An antibody Fv against a Paracoccus Lrp/AsnC ligand binding domain

We start with an antibody Fv, a heavy chain (HC) paired with a light chain (LC), set against an Lrp/AsnC ligand binding domain-containing protein from Paracoccus. The structures and binding effects we will see, however plausible, are predictions rather than measurements.

Here is the target: MRPVFVQFRCTPGKTYEVADAIYDREVVSELYSTSGEYDLLAKVYVPEDEDVGHYLSERLFDIPGINRTLTTMTFRAF

And here is our starting design: VH: EVQLVESGGGLVQPGGSLRLSCAASGFGYPILTMHWVRQAPGKGLEWVGWIPLRIGETDYADSVKGRFTISADTSKNTAYLQMNSLRAEDTAVYYCARFSVTSAYWGQGTLVTVSS VL: DIQMTQSPSSLSASVGDRVTITCRASQDIDDYLAWYQQKPGKAPKLLIYSADSLQSGVPSRFSGSGSGTDFTLTISSLQPEDFATYYCQQYDSYPYTFGQGTKVEIK

The predicted pose of the binder on its target:
């Protein structure tokens, strides 16, 4: 399992309902509200033998009210 | 299993006050929102209001603004509905609910009767 | 506030019939529309979210369609356990609002 970070931009007024739906998918380990261009930041552990884009798309990106995502890959924890 | 359980319903006189509780259990993850919905006998569903359990402002239906207050104790995963200045038309079964963009969980409801 | 108007208010149908219930929003709600089933003495049960997405555990005879302002719930072959009242709900903006309900009675 490797961590990736996903930022979500939500439809205005839907951030809490989207966040609740993200938690319901039971794939995020941590979820935060954020300022700036994105509304939410998730930490997701992805199996090392999975394609990250596909894994996230199947499990998270179909949630209504997600307008934009940014996935940040990680290489090494310090 | 996932449960929402309301409590605190009962008989109260017009002008009186009552506090309802909604306790959430069985979720393996945080709950971020809680809603109250009521249903008068033989009538349809009416959204009452909601609270974000972490950060944010409550919001209410016009029919209850200024009389009802929603609060929460996040350490207990519990939301509360404080009802003041109760009227006969507030008589209903009160449900708590968790609405996400893809799901809804409802409690069993608690009856509030406002009558002399 | 967004008004939700359901039609019809009630209907009677036989087992096996195709039943259609409509819901109209007073303004564009995109696809932020849910359908609920409620049996007497029970809490509502979510059937459809996002106008056309079937909730887990709901029989495939239930389907939803529409976007914007006009929405439809269809039961393709009515079963005896489908006797209930059905509500639409918009969750586009607060206050969330429900249709007035459609009571489905089995002949």
């Amino acid at each position: 399992m490797r961590p990736v970070f996903v930022q979500f931009r939500c439809t205005p007024g839907k951030t809490y309902e989207v966040a609740d739906a993200i938690y319901d998918r039971e794939v995020v380990s941590e979820l935060y509200s954020t300022s700036g261009e994105y509304d939410l930041l998730a930490k997701v552990y992805v199996p090392e033998d999975e394609d990250v884009g596909h894994y996230l798309s199947e499990r998270l990106f179909d949630i209504p009210g997600i307008n934009r995502t940014l996935t940040t890959m990680t290489f090494r924890a310090f | 299993e996932v449960q929402l359980v309301e409590s605190g319903g009962g008989l109260v006189q017009p002008g009186g006050s009552l506090r309802l509780s909604c306790a959430a259990s069985g979720f393996g993850y945080p709950i971020l929102t809680m809603h109250w919905v009521r249903q008068a006998p033989g009538k349809g569903l009416e959204w009452v209001g909601w609270i974000p359990l972490r950060i944010g402002e409550t919001d209410y239906a016009d029919s209850v603004k200024g009389r009802f207050t929603i609060s929460a104790d996040t350490s207990k995963n519990t939301a509360y509905l404080q009802m003041n200045s109760l009227r006969a038309e507030d008589t209903a079964v009160y449900y708590c609910a968790r609405f996400s963009v893809t799901s809804a969980y409802w409690g069993q409801g608690t009856l509030v009767t406002v009558s002399s | 506030d967004i008004q939700m108007t359901q039609s019809p208010s009630s209907l009677s149908a036989s087992v096996g019939d195709r039943v259609t219930i409509t819901c109209r929003a007073s303004q564009d709600i995109d696809d932020y529309l849910a359908w609920y089933q409620q049996k007497p003495g029970k809490a509502p049960k979510l059937l459809i979210y996002s106008a056309d997405s079937l909730q887990s555990g709901v029989p495939s005879r239930f389907s939803g369609s529409g976007s914007g302002t006009d929405f439809t719930l269809t039961i393709s072959s009515l079963q005896p356990e489908d006797f209930a009242t059905y509500y639409c709900q918009q969750y586009d903006s607060y206050p969330y609002t429900f249709g007035q309900g459609t009571k489905v009675e089995i002949k």

Numbering runs sequentially along each chain. Binder residues carry HC or LC; unlabelled residues are the target's.

The Fv sits along an acidic helix. HC Arg98 forms salt bridges with Asp20 and Asp24, while CDR-H1 and CDR-H2 lie against Tyr16 and Tyr23. HC Val101 touches Glu17, Val18 and the loop residue Pro64. The light chain hydrogen-bonds to Glu17 and to Thr11 and Lys14 in a neighbouring loop.

1. Following HC F99L + LC Y32W, the target is predicted to be bound far better than by the starting design. In CDR-L1, tryptophan gives up tyrosine's hydrogen bond to Thr11 but spreads across Thr11, Lys14, Pro64 and Gly65. HC residue 99 only grazes the target either way. The broader ring is a plausible cause, though this pair cannot prove it. We keep both substitutions.

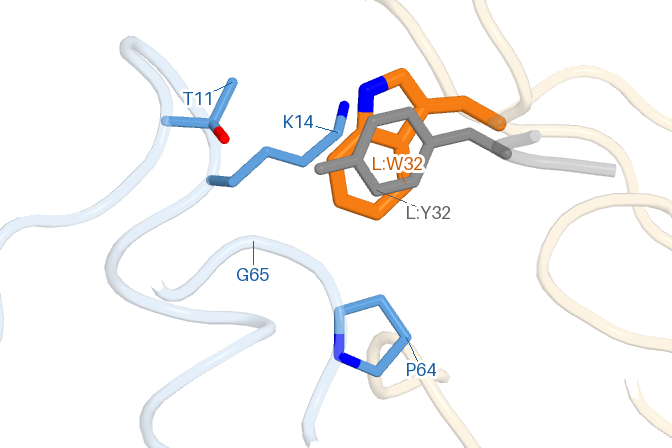
LC Y32W beside Thr11, Lys14, Pro64 and Gly65, with the old side chain gray, the new one orange and target residues blue. Dashes in these pictures mark polar contacts in a single prediction; only those that persist from model to model count as bonds in the text.

2. Next to the best design so far, the LC W32D + D92L mutant is predicted to bind far worse. LC Asp32 trades the ring's packing for a salt bridge to Lys14. LC Leu92 loses a backbone hydrogen bond to that lysine, and HC Val101 loses its own to Glu17. The ion pair apparently cannot cover these losses.

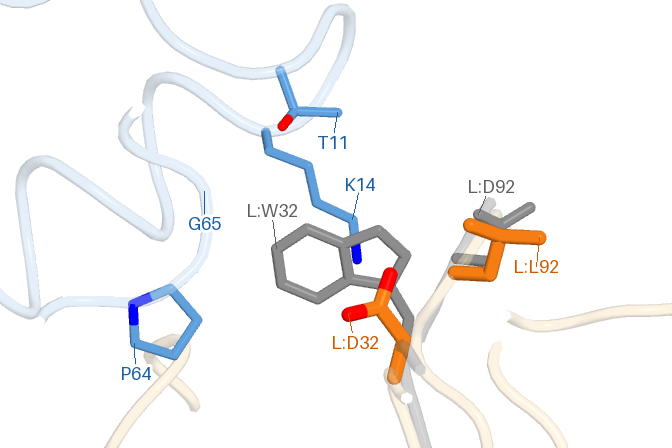
LC W32D + D92L with Thr11, Lys14, Pro64 and Gly65.

3. Now HC P52D, which is probably looser than the best design so far. This CDR-H2 position still rests on Tyr16, but the backbone hydrogen bond from HC Ile55 to Tyr16 goes. A carboxylate may be a poor neighbour for an aromatic ring on an already acidic helix.

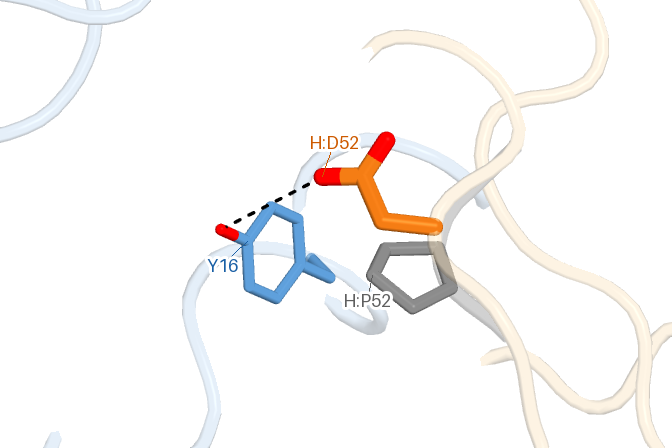
HC P52D beside Tyr16.

4. With HC R98L + S100M, computed binding comes out far weaker. These CDR-H3 substitutions remove the arginine that paired with Asp20 and Asp24 and enlarge the serine lying against Asp20 and Ala21. The mutant has no reliable pose, so we cannot describe its contacts.

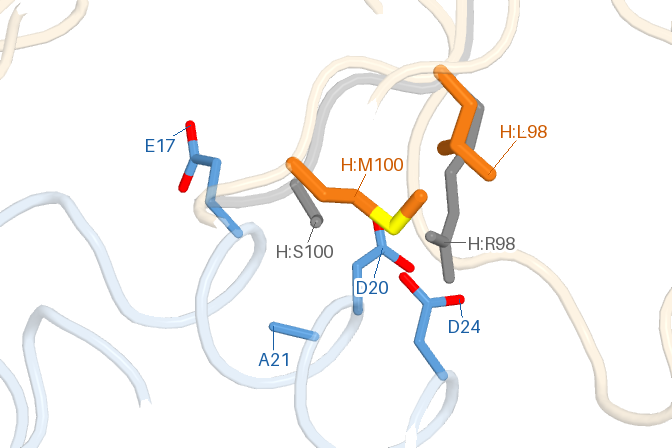
HC R98L + S100M laid onto the earlier design's pose, with Glu17, Asp20, Ala21 and Asp24.

5. With HC R98S alone, the binder is predicted to hold the target far less tightly. Serine makes no lasting contact where arginine bridged Asp20 and Asp24, and HC Tyr29 slips off Glu26. This single change suggests that the aspartates need a long, positively charged partner.

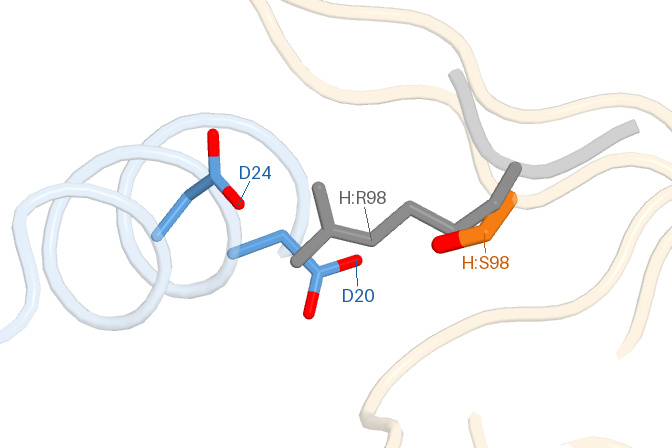
HC R98S facing Asp20 and Asp24.

6. Following HC L32A + T33D, we expect the target to be bound worse than by the best design so far. In CDR-H1, alanine touches Tyr16 but abandons leucine's packing on Ala19, Asp20 and Tyr23. Aspartate replaces threonine's hydrogen bonds to Asp20 with a negative charge near Glu17 and Asp20. Lost packing and repulsion could both contribute.

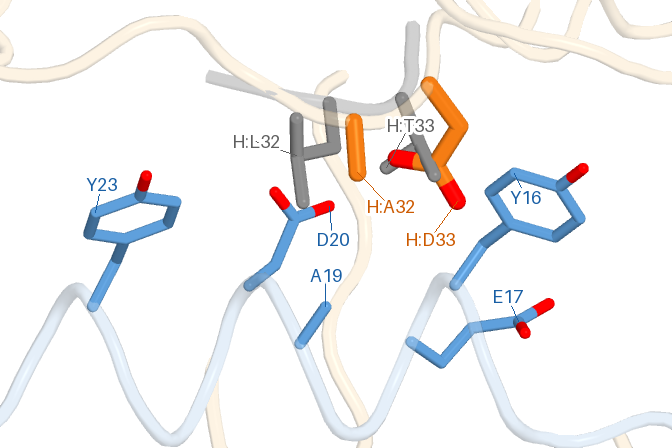
HC L32A + T33D with Tyr16, Glu17, Ala19, Asp20 and Tyr23.

7. Next to the best design so far, HC V101L + T102S + LC Y49L binds far worse in the prediction. HC Leu101 keeps valine's packing partners but loses the backbone hydrogen bond to Glu17. HC Ser102 and the framework residue LC Leu49 both leave Pro64, and HC Ser100 shifts from Asp20 and Ala21 to Asp24. The fit of CDR-H3 seems broadly disturbed.

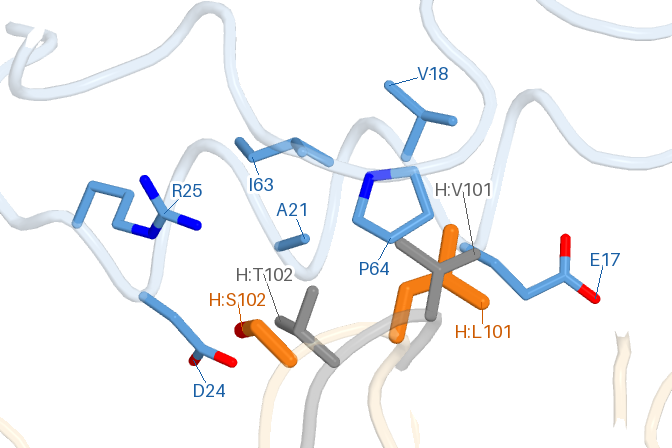
HC V101L + T102S with Glu17, Val18, Ala21, Asp24, Arg25 and Pro64.

8. Take HC P52A, probably tighter than the best design so far. Alanine still touches Tyr16, and HC Ile55 now packs against that residue instead of hydrogen-bonding to it. Aspartate broke that bond too, so its loss does not decide the outcome. A small, neutral side chain may let the loop settle. We carry this forward.

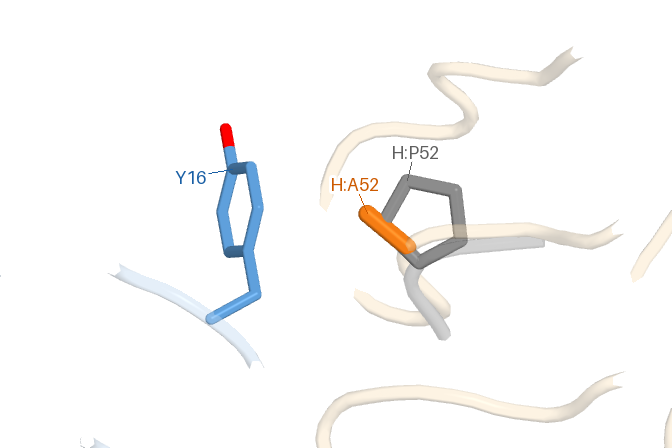
HC P52A beside Tyr16.

9. With HC P30S + LC S93D, predicted binding comes out far weaker. Serine loses proline's contact with Tyr23, and neighbouring HC Tyr29 stops packing on Asp24 and Glu26. LC residue 93 merely brushes Lys14, before and after. Proline may help shape CDR-H1, but we cannot separate the substitutions.

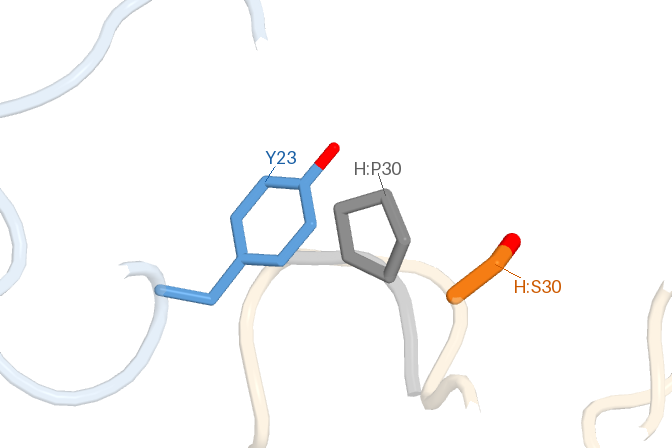
HC P30S near Tyr23.

10. With LC W32D alone, the modelled binder appears to bind less tightly. The salt bridge to Lys14 again replaces packing across the two target loops, and LC Asp92 loses its backbone hydrogen bond to Lys14. Surface coverage seems to matter more here than charge pairing.

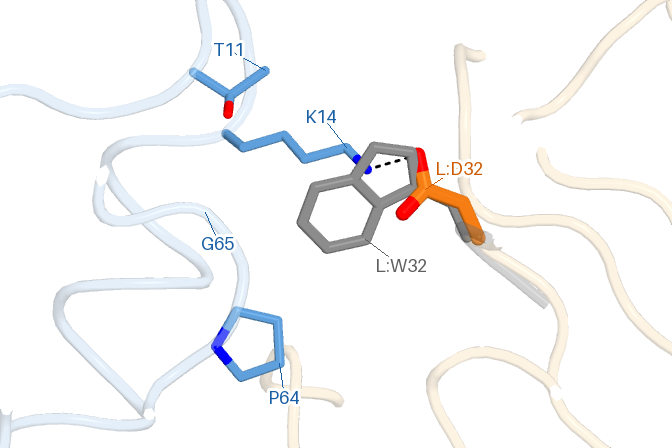
LC W32D with Thr11, Lys14, Pro64 and Gly65.

11. Following HC R98M + V101R, the target is predicted to be bound far worse. Methionine touches Asp20 but cannot form salt bridges. HC Arg101 hydrogen-bonds to the backbone of Pro64, yet Val18 is released, and HC Thr102 and LC Trp32 come off Pro64. An arginine here apparently cannot stand in for HC Arg98.

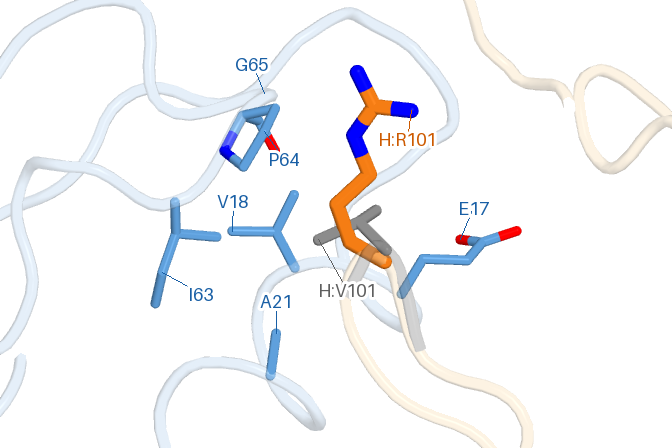
HC V101R with Glu17, Val18, Ala21 and Pro64.

12. Next to the best design so far, the HC A52I + LC Y91H + S93R mutant is expected to bind worse. HC Ile52 stays on Tyr16, but HC Trp50 loses it, perhaps through crowding. LC His91 keeps the backbone bond to Lys14 and adds a hydrogen bond to Glu17, while LC Arg93 only skims Lys14. No single substitution can be blamed.

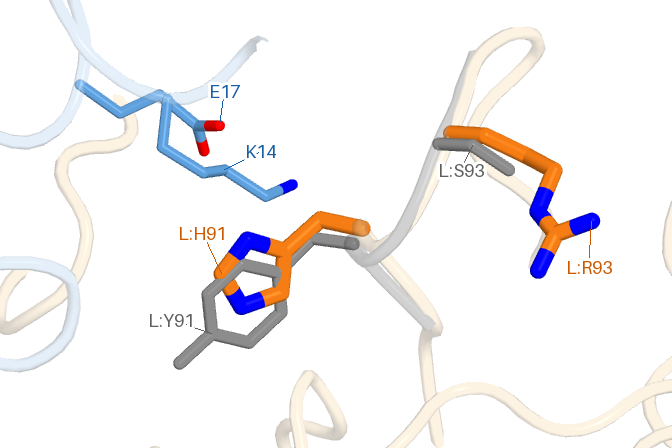
LC Y91H + S93R with Lys14 and Glu17.

13. Consider HC G28T + L53T + T102D, probably tighter than the best design so far. Where glycine had no stable contact, HC Thr28 packs against Glu26 and hydrogen-bonds to it. HC Asp102 stays on Pro64 and gains a salt bridge to Arg25, despite the like charge of nearby Asp24. HC residue 53 remains off the target. Either new interaction could help, and we keep all three substitutions.

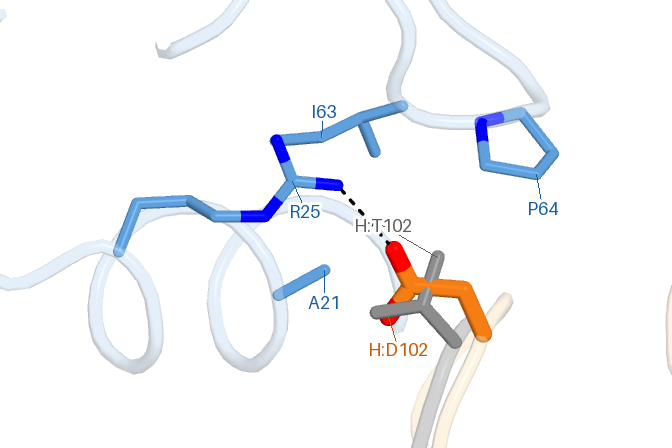
HC T102D with Ala21, Arg25, Ile63 and Pro64.

14. With HC P30R + S100G + V101Y, computed binding comes out far weaker. The original residues grazed Tyr23, lay against Asp20 and Ala21, and fitted among Glu17, Val18 and Pro64, respectively. No dependable pose emerges, so crowding by tyrosine or extra flexibility from glycine remains a guess.

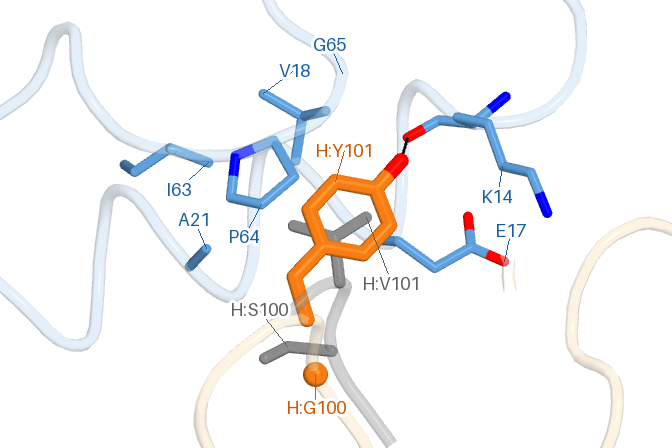
HC S100G + V101Y with Glu17, Val18, Ala21 and Pro64.

15. With LC W32Y, which restores the starting residue, the binder is predicted to bind less tightly. Tyrosine regains the hydrogen bond to Thr11 and packs on Thr11 and Lys14, but misses Pro64 and Gly65. This isolates tryptophan's advantage, which probably comes from spanning both loops.

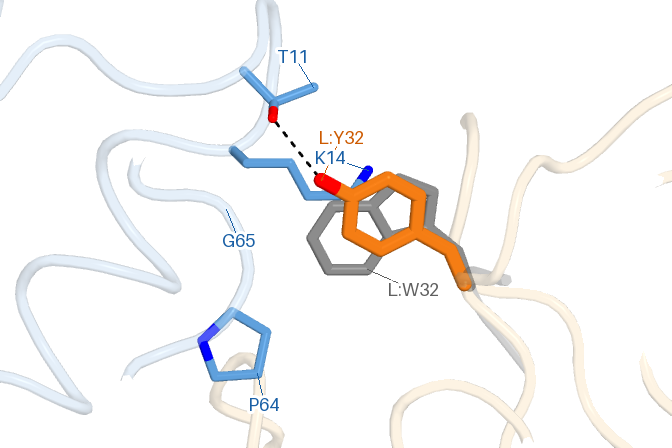
LC W32Y with Thr11, Lys14, Pro64 and Gly65.

16. Following LC W32D, now on the updated design, we expect the target to be bound far worse. Once more, a salt bridge to Lys14 replaces the ring's packing. The penalty is larger than for the same lone substitution earlier, and the contacts do not tell us why.

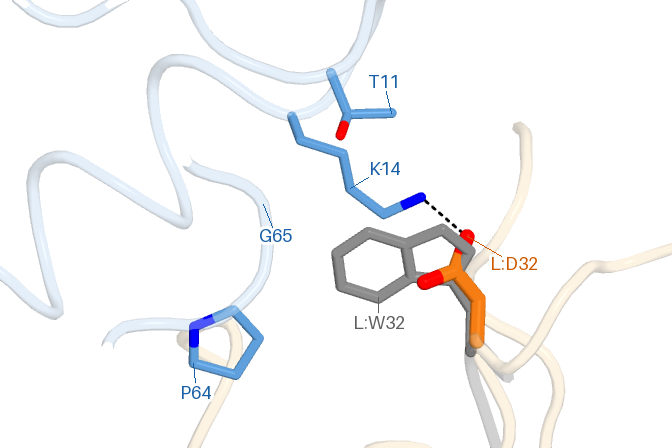
LC W32D beside Thr11, Lys14, Pro64 and Gly65.

17. Next to the best design so far, the LC Y96H mutant is predicted to bind about equally well. The shorter histidine loses tyrosine's hydrogen bond to Glu17 and hardly reaches it. That bond seems dispensable, perhaps because Glu17 has other partners. We stay with tyrosine.

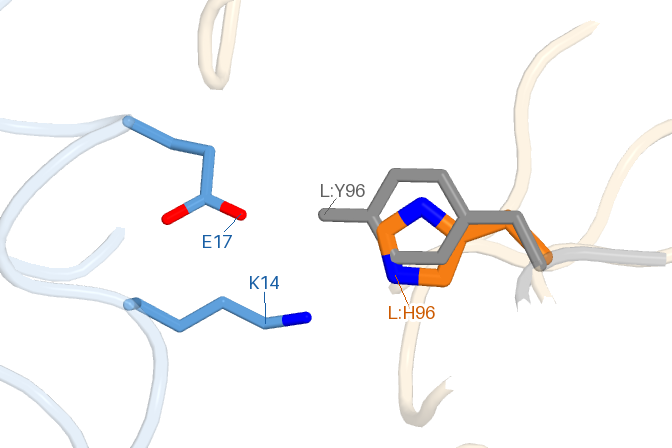
LC Y96H with Lys14 and Glu17.

18. Here is HC T33S + LC Y91F, probably looser than the best design so far. Serine keeps the hydrogen bonds to Asp20 but, lacking threonine's methyl group, no longer packs on Tyr16. LC Phe91 keeps the backbone bond to Lys14 and adds contact with Glu17. The missing methyl may matter, though so may the missing tyrosine hydroxyl.

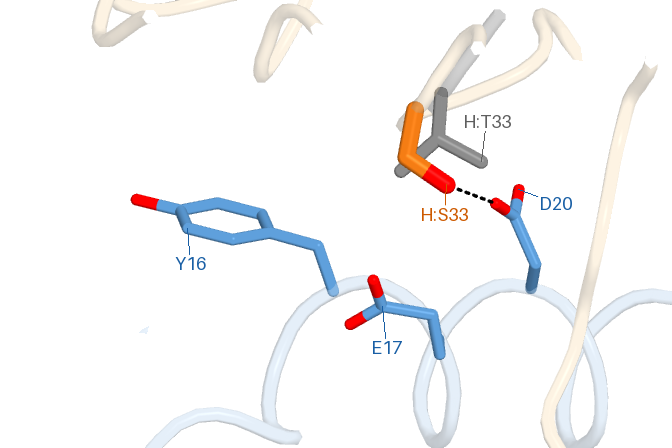
HC T33S with Tyr16, Glu17 and Asp20.

Our best design overall is mutant 13, carrying HC G28T + P52A + L53T + F99L + T102D and LC Y32W. Its modelled interface is confident, and it is predicted to bind far better than the start.

Here is its sequence: VH: EVQLVESGGGLVQPGGSLRLSCAASGFTYPILTMHWVRQAPGKGLEWVGWIATRIGETDYADSVKGRFTISADTSKNTAYLQMNSLRAEDTAVYYCARLSVDSAYWGQGTLVTVSS VL: DIQMTQSPSSLSASVGDRVTITCRASQDIDDWLAWYQQKPGKAPKLLIYSADSLQSGVPSRFSGSGSGTDFTLTISSLQPEDFATYYCQQYDSYPYTFGQGTKVEIK

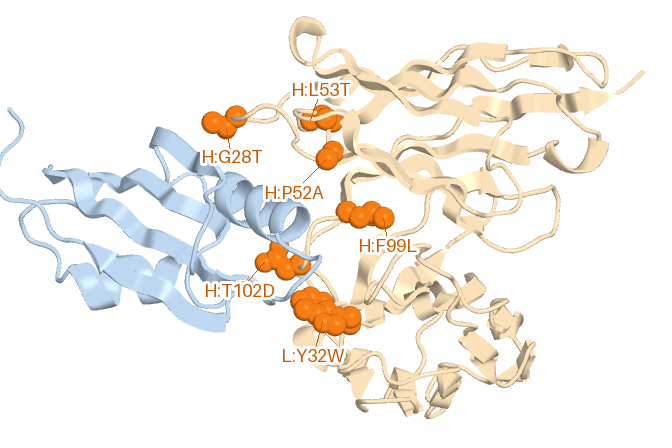
The final complex, with the target pale blue, the binder pale orange and side chains that differ from the start as orange spheres.

So what does this target want? Single substitutions give the clearest answers: the predictions favor arginine at HC 98 for Asp20 and Asp24, tryptophan at LC 32 to span Lys14 and Pro64, and a small, neutral residue at HC 52 beside Tyr16.

On less direct evidence, they favor keeping HC Pro30, HC Leu32 and HC Thr33 along the helix, with compact HC Ser100 and HC Val101 in CDR-H3. At the edges, they favor HC Thr28 for Glu26 together with HC Asp102 for Arg25. LC 96 tolerates histidine.

They argue against removing the positive charge at HC 98, placing acids near Tyr16, Glu17 or Asp20, enlarging HC 101, and trading the broad ring at LC 32 for a hydrogen bond or salt bridge.